# Fitting a minibinder to a ricin B lectin domain

A tryptophan, with its broad indole ring, sat on a strand of the site studied here, surrounded by a proline, tyrosines and several aspartates. The target was a ricin B lectin domain-containing protein from Actinokineospora auranticolor, and the binder a 94-residue minibinder. All structures and binding effects below were computed, not measured.

Target sequence: MTALAASPATAAVDPGWYHLRSTVRGTCVPNTVPTTLQGCGGTDTAWVVDTDGTTGYRISYDGQCLNSAQDKVWLSSCDTGTQYWDIQLTQSGTALKLTNVSGRVLSVSAAKVLTVKPTGAAEQSWTLVPL

Starting binder: QIILSNMLSKELKKILESLAKAKNGMAEFKVGGKTFKISMSKRYFNKLVKKAENSPEFKKIAEKLLKKLKKAKDKLEAIQAINQFFRELFKAIQ

Predicted complex (target, then binder):
Amino acid sequence: MTALAASPATAAVDPGWYHLRSTVRGTCVPNTVPTTLQGCGGTDTAWVVDTDGTTGYRISYDGQCLNSAQDKVWLSSCDTGTQYWDIQLTQSGTALKLTNVSGRVLSVSAAKVLTVKPTGAAEQSWTLVPL
Amino acid sequence: QIILSNMLSKELKKILESLAKAKNGMAEFKVGGKTFKISMSKRYFNKLVKKAENSPEFKKIAEKLLKKLKKAKDKLEAIQAINQFFRELFKAIQ
């Protein structure tokens, strides 16, 4: 039996407003202090997701972008170079993997804190829920 | 720069122009007696409307946005109306 091993497909995410929900935990990234996940809903967990089609996706609120470096994630200006995310379907095809410019993946740590880690090092499955 | 059709009402044109000219990722506009300040992707909005403005569906989609914004009770409902507008325009240009 030949296993169908394929690279994760790049997800085509329509630009718009979304909640960024941990698929496993069911909680969402807050848009003012994105350090600890919280209940999804309203404008407090809403994000604008867009792309120029070539550089990757930006995830922003009120003109501030989700940025990352090393193991940290934060909100800052959308002109740093670290605001870009590659969004791919997971192997299941039902959730998303968000990879930063350094190849680290948007994750929820055991302490329920938003972070970036190597692939497989933490909970890394996400759902973009349209508002 | 978006050139909006004369087929659109003055009120709708003004709202679309405010969205197109978002400053620091934010657009501000008045509709239905309320002022909304909404986080926006100005570049994506302008690209999408530019591609969709000649679509036969554009006027209907834009008028639906105005109708929903007039009824919006809060920021969340306004965001949802704008998000629906994006999705409908994106479909129209496919």

Each round tested swaps in the binder against the parent sequence, the best design up to that point.

## Round 1: Tyr44 to Arg, Asn83 to Glu

The binder's Tyr44 packed on target Pro15, while Asn83 lay against target Gly16 and Trp17, hydrogen-bonding to the latter's backbone. So edited, the binder was predicted to bind far less strongly. No reliable pose emerged. Glutamate lacks asparagine's amide donor and may have broken the bond, though the arginine could also have been responsible.

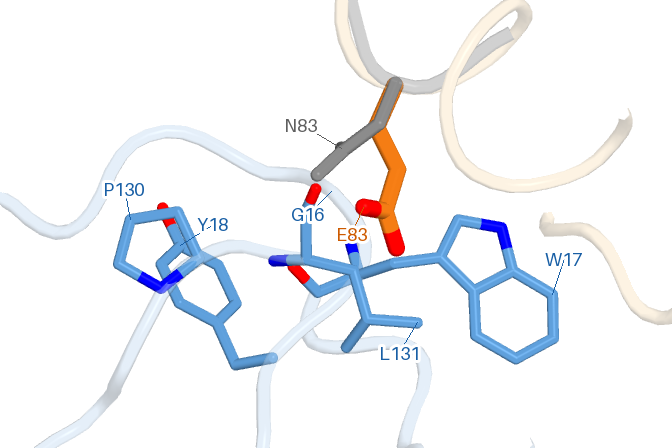
Asn83 to Glu, overlaid on the parent's pose near target Gly16 and Trp17, with the old side chain gray, the new orange and target residues blue. The close-ups each come from a single predicted structure, whose polar contacts are dashed; the text counts only contacts that most of the models share.

## Round 2: Tyr44 to Met, Phe86 to Arg

The binder's Tyr44 rested on target Pro15, and Phe86 only grazed target Pro15 and Gly16. With both swaps in place, predicted binding was stronger, and this design became the parent sequence. Met44 spread across target Pro15, Gly16 and Trp17, while Arg86 packed on the first two and hydrogen-bonded to the Pro15 backbone. Flexible chains may have followed this surface better than rigid rings.

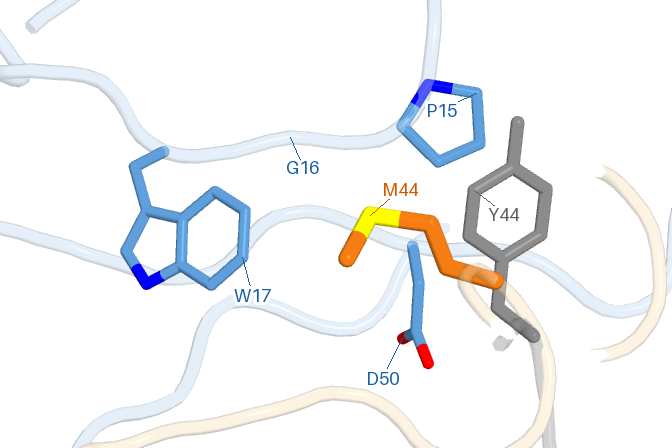
Tyr44 to Met beside target Pro15, Gly16 and Trp17.

## Round 3: Met26 to Ala, Ser39 to His

The binder's Met26 leaned on target Asp62. Ser39 packed on target Tyr61 and hydrogen-bonded to Asp62 and, through its own backbone, to Trp17. The swaps were predicted to make a far worse binder. Its placement was uncertain; alanine may have given up packing, or histidine crowded the site.

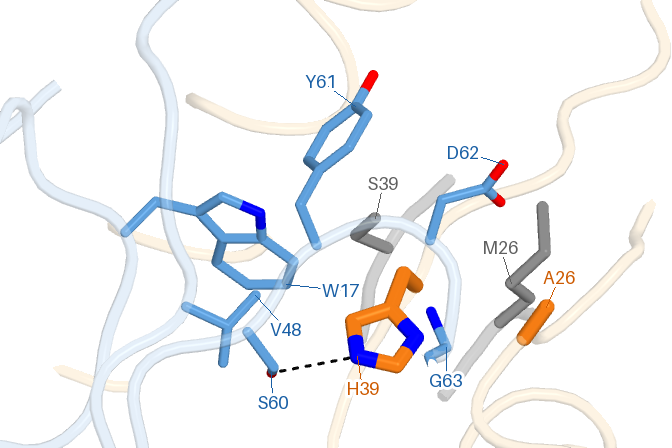
Ser39 to His and Met26 to Ala near target Trp17, Tyr61 and Asp62.

## Round 4: Ser39 to Ala, Ile82 to Tyr

The binder's Ser39 linked target Trp17, Tyr61 and Asp62, and Ile82 packed on Trp17. Calculations suggested far poorer binding. The complex could not be modeled with confidence. Alanine removed a hydroxyl without adding packing, and tyrosine may have been too bulky beside the indole.

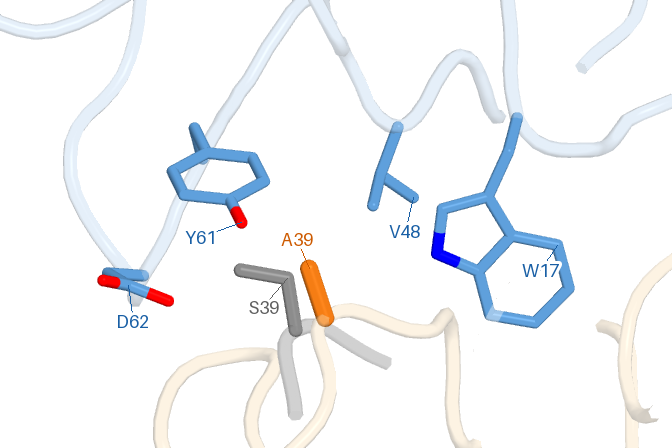
Ser39 to Ala, overlaid on the parent's pose near target Trp17, Tyr61 and Asp62.

## Round 5: Gln80 to Arg, Phe90 to Tyr

The binder's Gln80 touched target Leu131, and Phe90 touched target Asp14. Predicted binding was impaired, and the parent sequence stayed. Both new residues kept the same partners, so the contacts did not explain the loss.

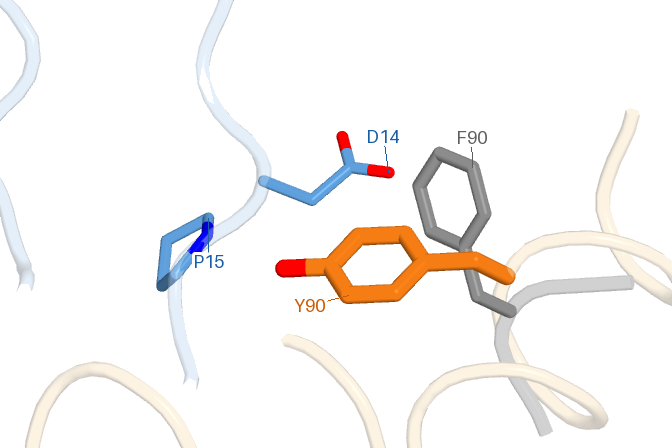
Phe90 to Tyr beside target Asp14 and Pro15.

## Round 6: Ile38 to Leu, Leu76 to Ala

The binder's Ile38 brushed target Trp17, while Leu76 covered target Gly42 and Thr43. Modeling suggested that the binder lost much of its affinity. It found no dependable pose. Alanine may have left the target loop uncovered, or leucine may have suited the binder's strand less well than β-branched isoleucine.

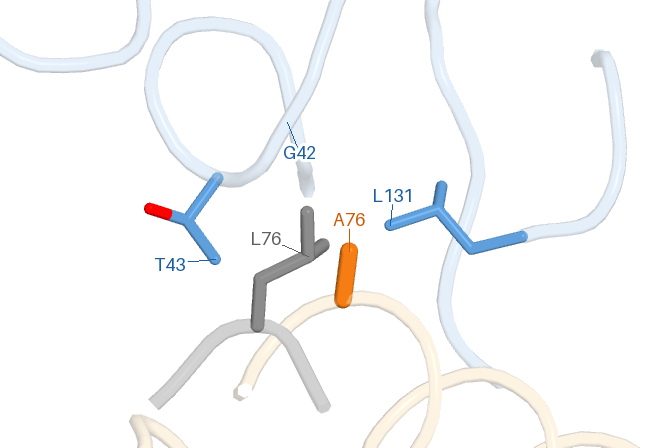
Leu76 to Ala near target Gly42 and Thr43.

## Round 7: Gly25 to Ala, Arg43 to Lys

The binder's Gly25 skimmed target Asp62 and Gly63, and its Arg43 packed on target Asp52. The edited binder was expected to bind far less strongly. Ala25 grazed only target Gly63, and Lys43 sat near the like charge of target Arg58. Binder Leu76 traded target Thr43 for Leu131, while Ser41 and Arg86 lost their packing on target Asp50 and Gly16, respectively. Such scattered changes suggested that the whole interface had shifted.

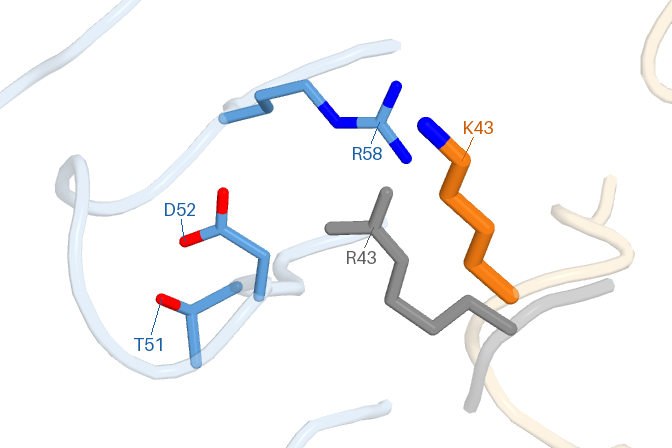
Arg43 to Lys near target Asp52 and Arg58.

## Round 8: Asn24 to Tyr, Leu76 to His

The binder's Asn24 lay at the fringe of target Asp62 and Gly63, and Leu76 sat on target Gly42 and Thr43. With these swaps, computed binding was far weaker than for the parent sequence. The binding geometry was unresolved. Polar histidine may have replaced leucine poorly, or tyrosine may have lacked room.

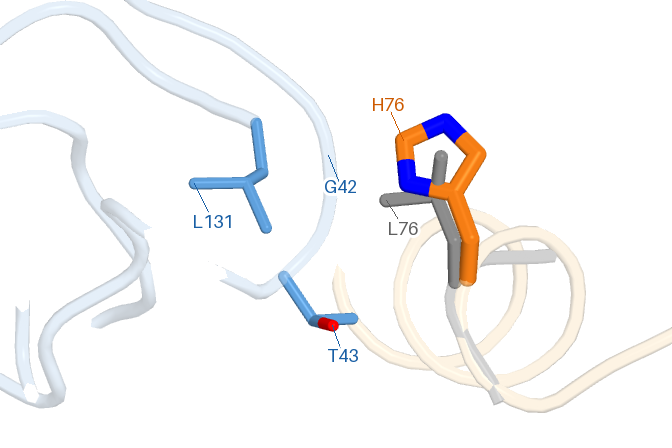
Leu76 to His, overlaid on the parent's pose near target Gly42 and Thr43.

## Round 9: Met40 to Arg, Lys75 to Arg

The binder's Met40 packed on target Trp17, and Lys75 on target Thr43. The prediction was for a much worse binder. No trustworthy complex resulted. The swap at 75 conserved charge, whereas Arg40 brought a new one into the nonpolar packing around the indole, making it the likelier suspect.

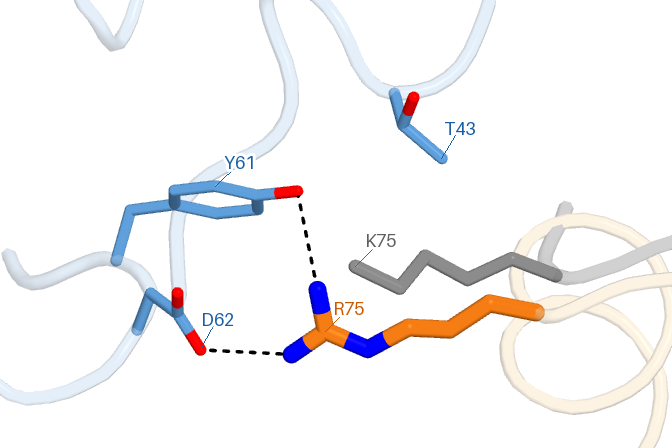
Lys75 to Arg near target Thr43, Tyr61 and Asp62.

## Round 10: Ser41 to Asn, Ile79 to Lys

The binder's Ser41 hydrogen-bonded to target Asp50, and Ile79 spanned target Trp17 and Leu131. Modeling pointed to far poorer binding. The pose was left in doubt. Lysine between hydrophobic partners may have been costly, and asparagine may have been too long for serine's bond.

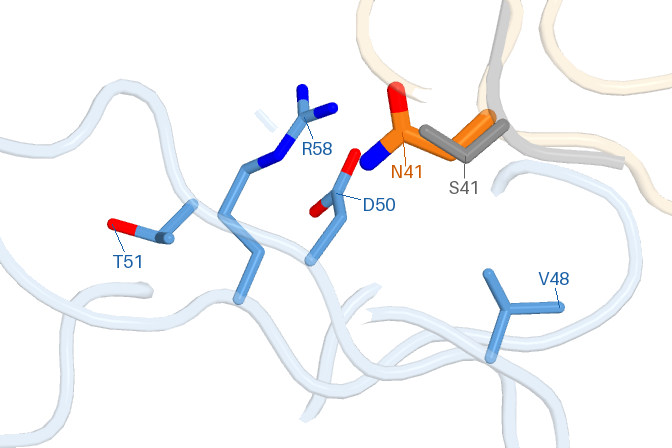
Ser41 to Asn, overlaid on the parent's pose near target Asp50.

## Round 11: Met26 to Phe, Ser41 to Tyr

The binder's Met26 met target Asp62, and Ser41 met target Asp50. Computed binding was severely impaired. No convincing arrangement appeared, perhaps because large rings fitted badly against these aspartates.

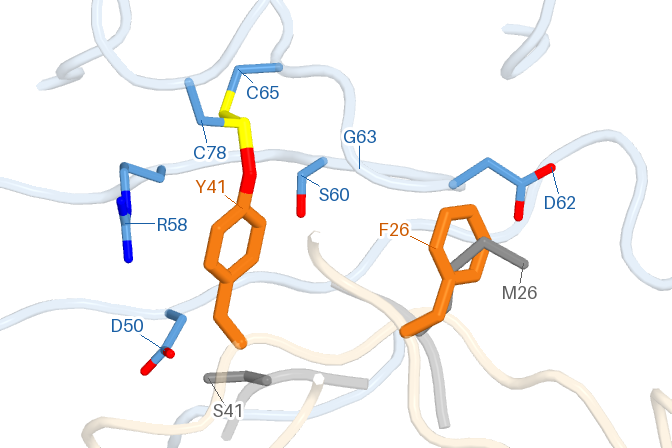
Ser41 to Tyr and Met26 to Phe near target Asp50 and Asp62.

## Round 12: Met40 to Pro, Ile82 to Val

The binder's Met40 and Ile82 both pressed on target Trp17. In the model, the binder lost a great deal of affinity. It could not be placed reliably. Both swaps shortened side chains, possibly uncovering the indole, and proline may also have distorted the binder's loop.

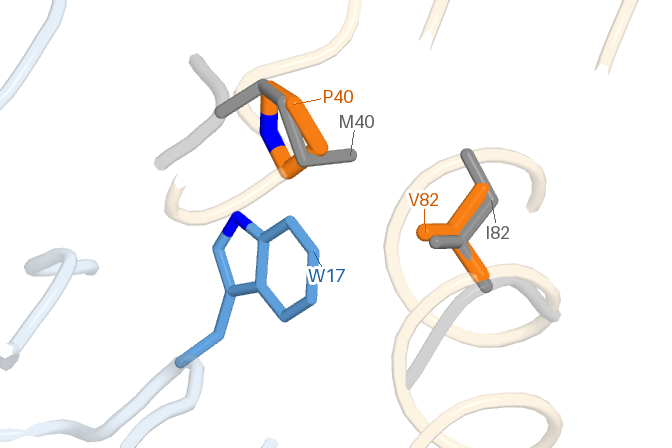
Met40 to Pro and Ile82 to Val, overlaid on the parent's pose around target Trp17.

## Round 13: Ser39 to Pro, Ile82 to Leu

The binder's Ser39 hydrogen-bonded to target Trp17 and Asp62 and touched Tyr61, while Ile82 lay on Trp17. This variant was predicted to bind more strongly and became the parent sequence.

Pro39 kept the backbone bond to target Trp17, gave up those to Asp62, and packed on Val48 and Tyr61. Leu82 stayed on the indole. Binder Lys75 regained the starting design's hydrogen bond to target Tyr61 and formed a salt bridge with Asp62. Serine's hydroxyl was thus dispensable here, plausibly because proline added nonpolar contact while lysine took over the aspartate. Leucine's share could not be separated.

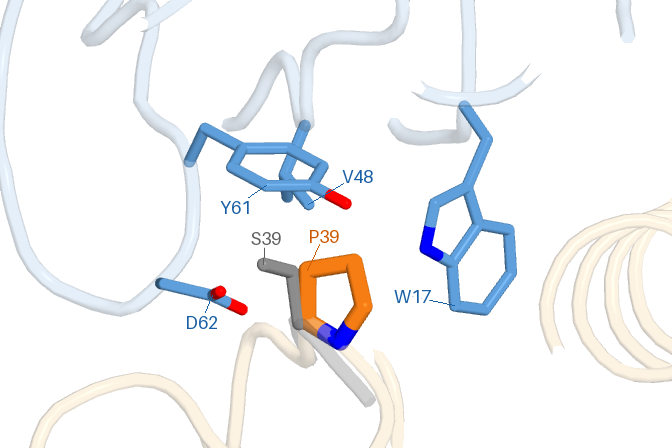
Ser39 to Pro among target Trp17, Val48, Tyr61 and Asp62.

## Round 14: Met40 to Ser, Leu76 to Glu

The binder's Met40 lay on target Trp17, and Leu76 on target Gly42 and Thr43. With both replaced, expected binding was far weaker. No clear pose was found, probably because these polar residues could not supply the lost hydrophobic packing.

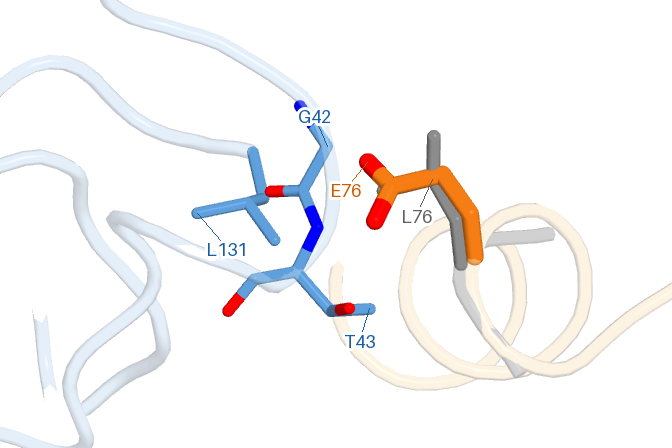
Leu76 to Glu, overlaid on the parent's pose near target Gly42 and Thr43.

## Round 15: Arg43 to Tyr, Arg86 to Pro

The binder's Arg43, though close to target Arg58, now formed a salt bridge with target Asp50, hydrogen-bonded to the Thr51 backbone and packed on Thr51 and Asp52. Arg86 held target Pro15 and Gly16. The pair was predicted to give a worse binder.

Tyr43 merely packed on target Asp52 and Arg58, and Pro86, a likely helix breaker, made no lasting contact. Binder Lys75 lost its salt bridge, although Ile38 gained packing on target Trp17. The missing polar bonds probably outweighed that gain.

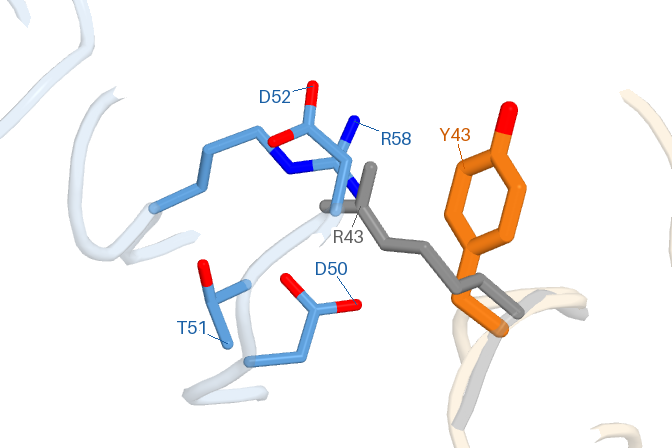
Arg43 to Tyr near target Asp50, Thr51, Asp52 and Arg58.

## Round 16: Gly25 to Ala, Ile79 to Val

The binder's Gly25 lightly touched target Asp62 and Gly63, and Ile79 bridged target Trp17 and Leu131. Calculations indicated far poorer binding. The pose was undetermined. Valine may have been too short, but Ala25 also featured in round 7, so the binder's loop may have needed glycine's flexibility.

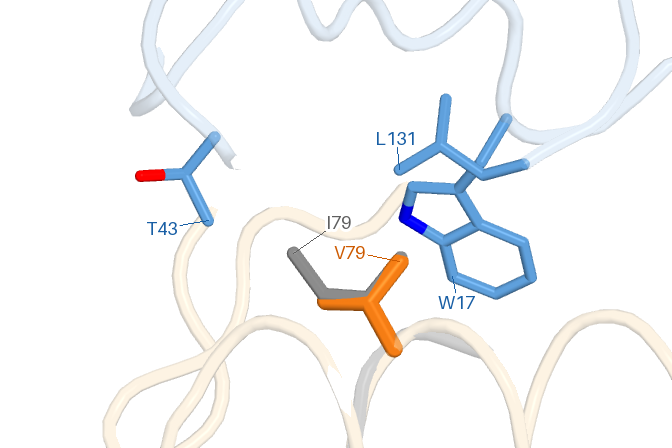
Ile79 to Val, overlaid on the parent's pose near target Trp17 and Leu131.

## The final design

The best design came from round 13 and carried Ser39 to Pro, Tyr44 to Met, Ile82 to Leu and Phe86 to Arg. It was predicted to bind far better than the starting binder, with a confidently modeled interface.

Final binder: QIILSNMLSKELKKILESLAKAKNGMAEFKVGGKTFKIPMSKRMFNKLVKKAENSPEFKKIAEKLLKKLKKAKDKLEAIQALNQFRRELFKAIQ

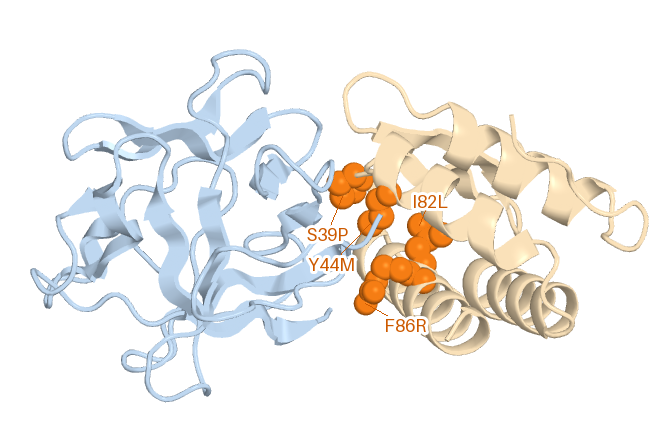
The final complex, with the target pale blue, the binder pale orange and side chains that differ from the start as orange spheres.

## What this target wants from a binder

Because swaps came in pairs, single-position preferences remained inferences. The predictions favored enclosing target Trp17 in aliphatic side chains, namely binder Met40, Met44, Ile79 and Leu82, with Pro39 and Asn83 supplying hydrogen bonds. Binder Pro39 also covered target Val48 and Tyr61, and Leu76 covered target Gly42 and Thr43.

Around this core, the favored design placed small, polar Ser41 and cationic Arg43 at target Asp50, Lys75 and Met26 at target Asp62, Arg86 at the target's Pro15 backbone, and Phe90 on target Asp14.

The predictions argued against shortened, polar or charged replacements at binder positions 40, 76 and 79, large rings at 26, 39, 41 and 82, proline at 86, and alanine in place of Gly25.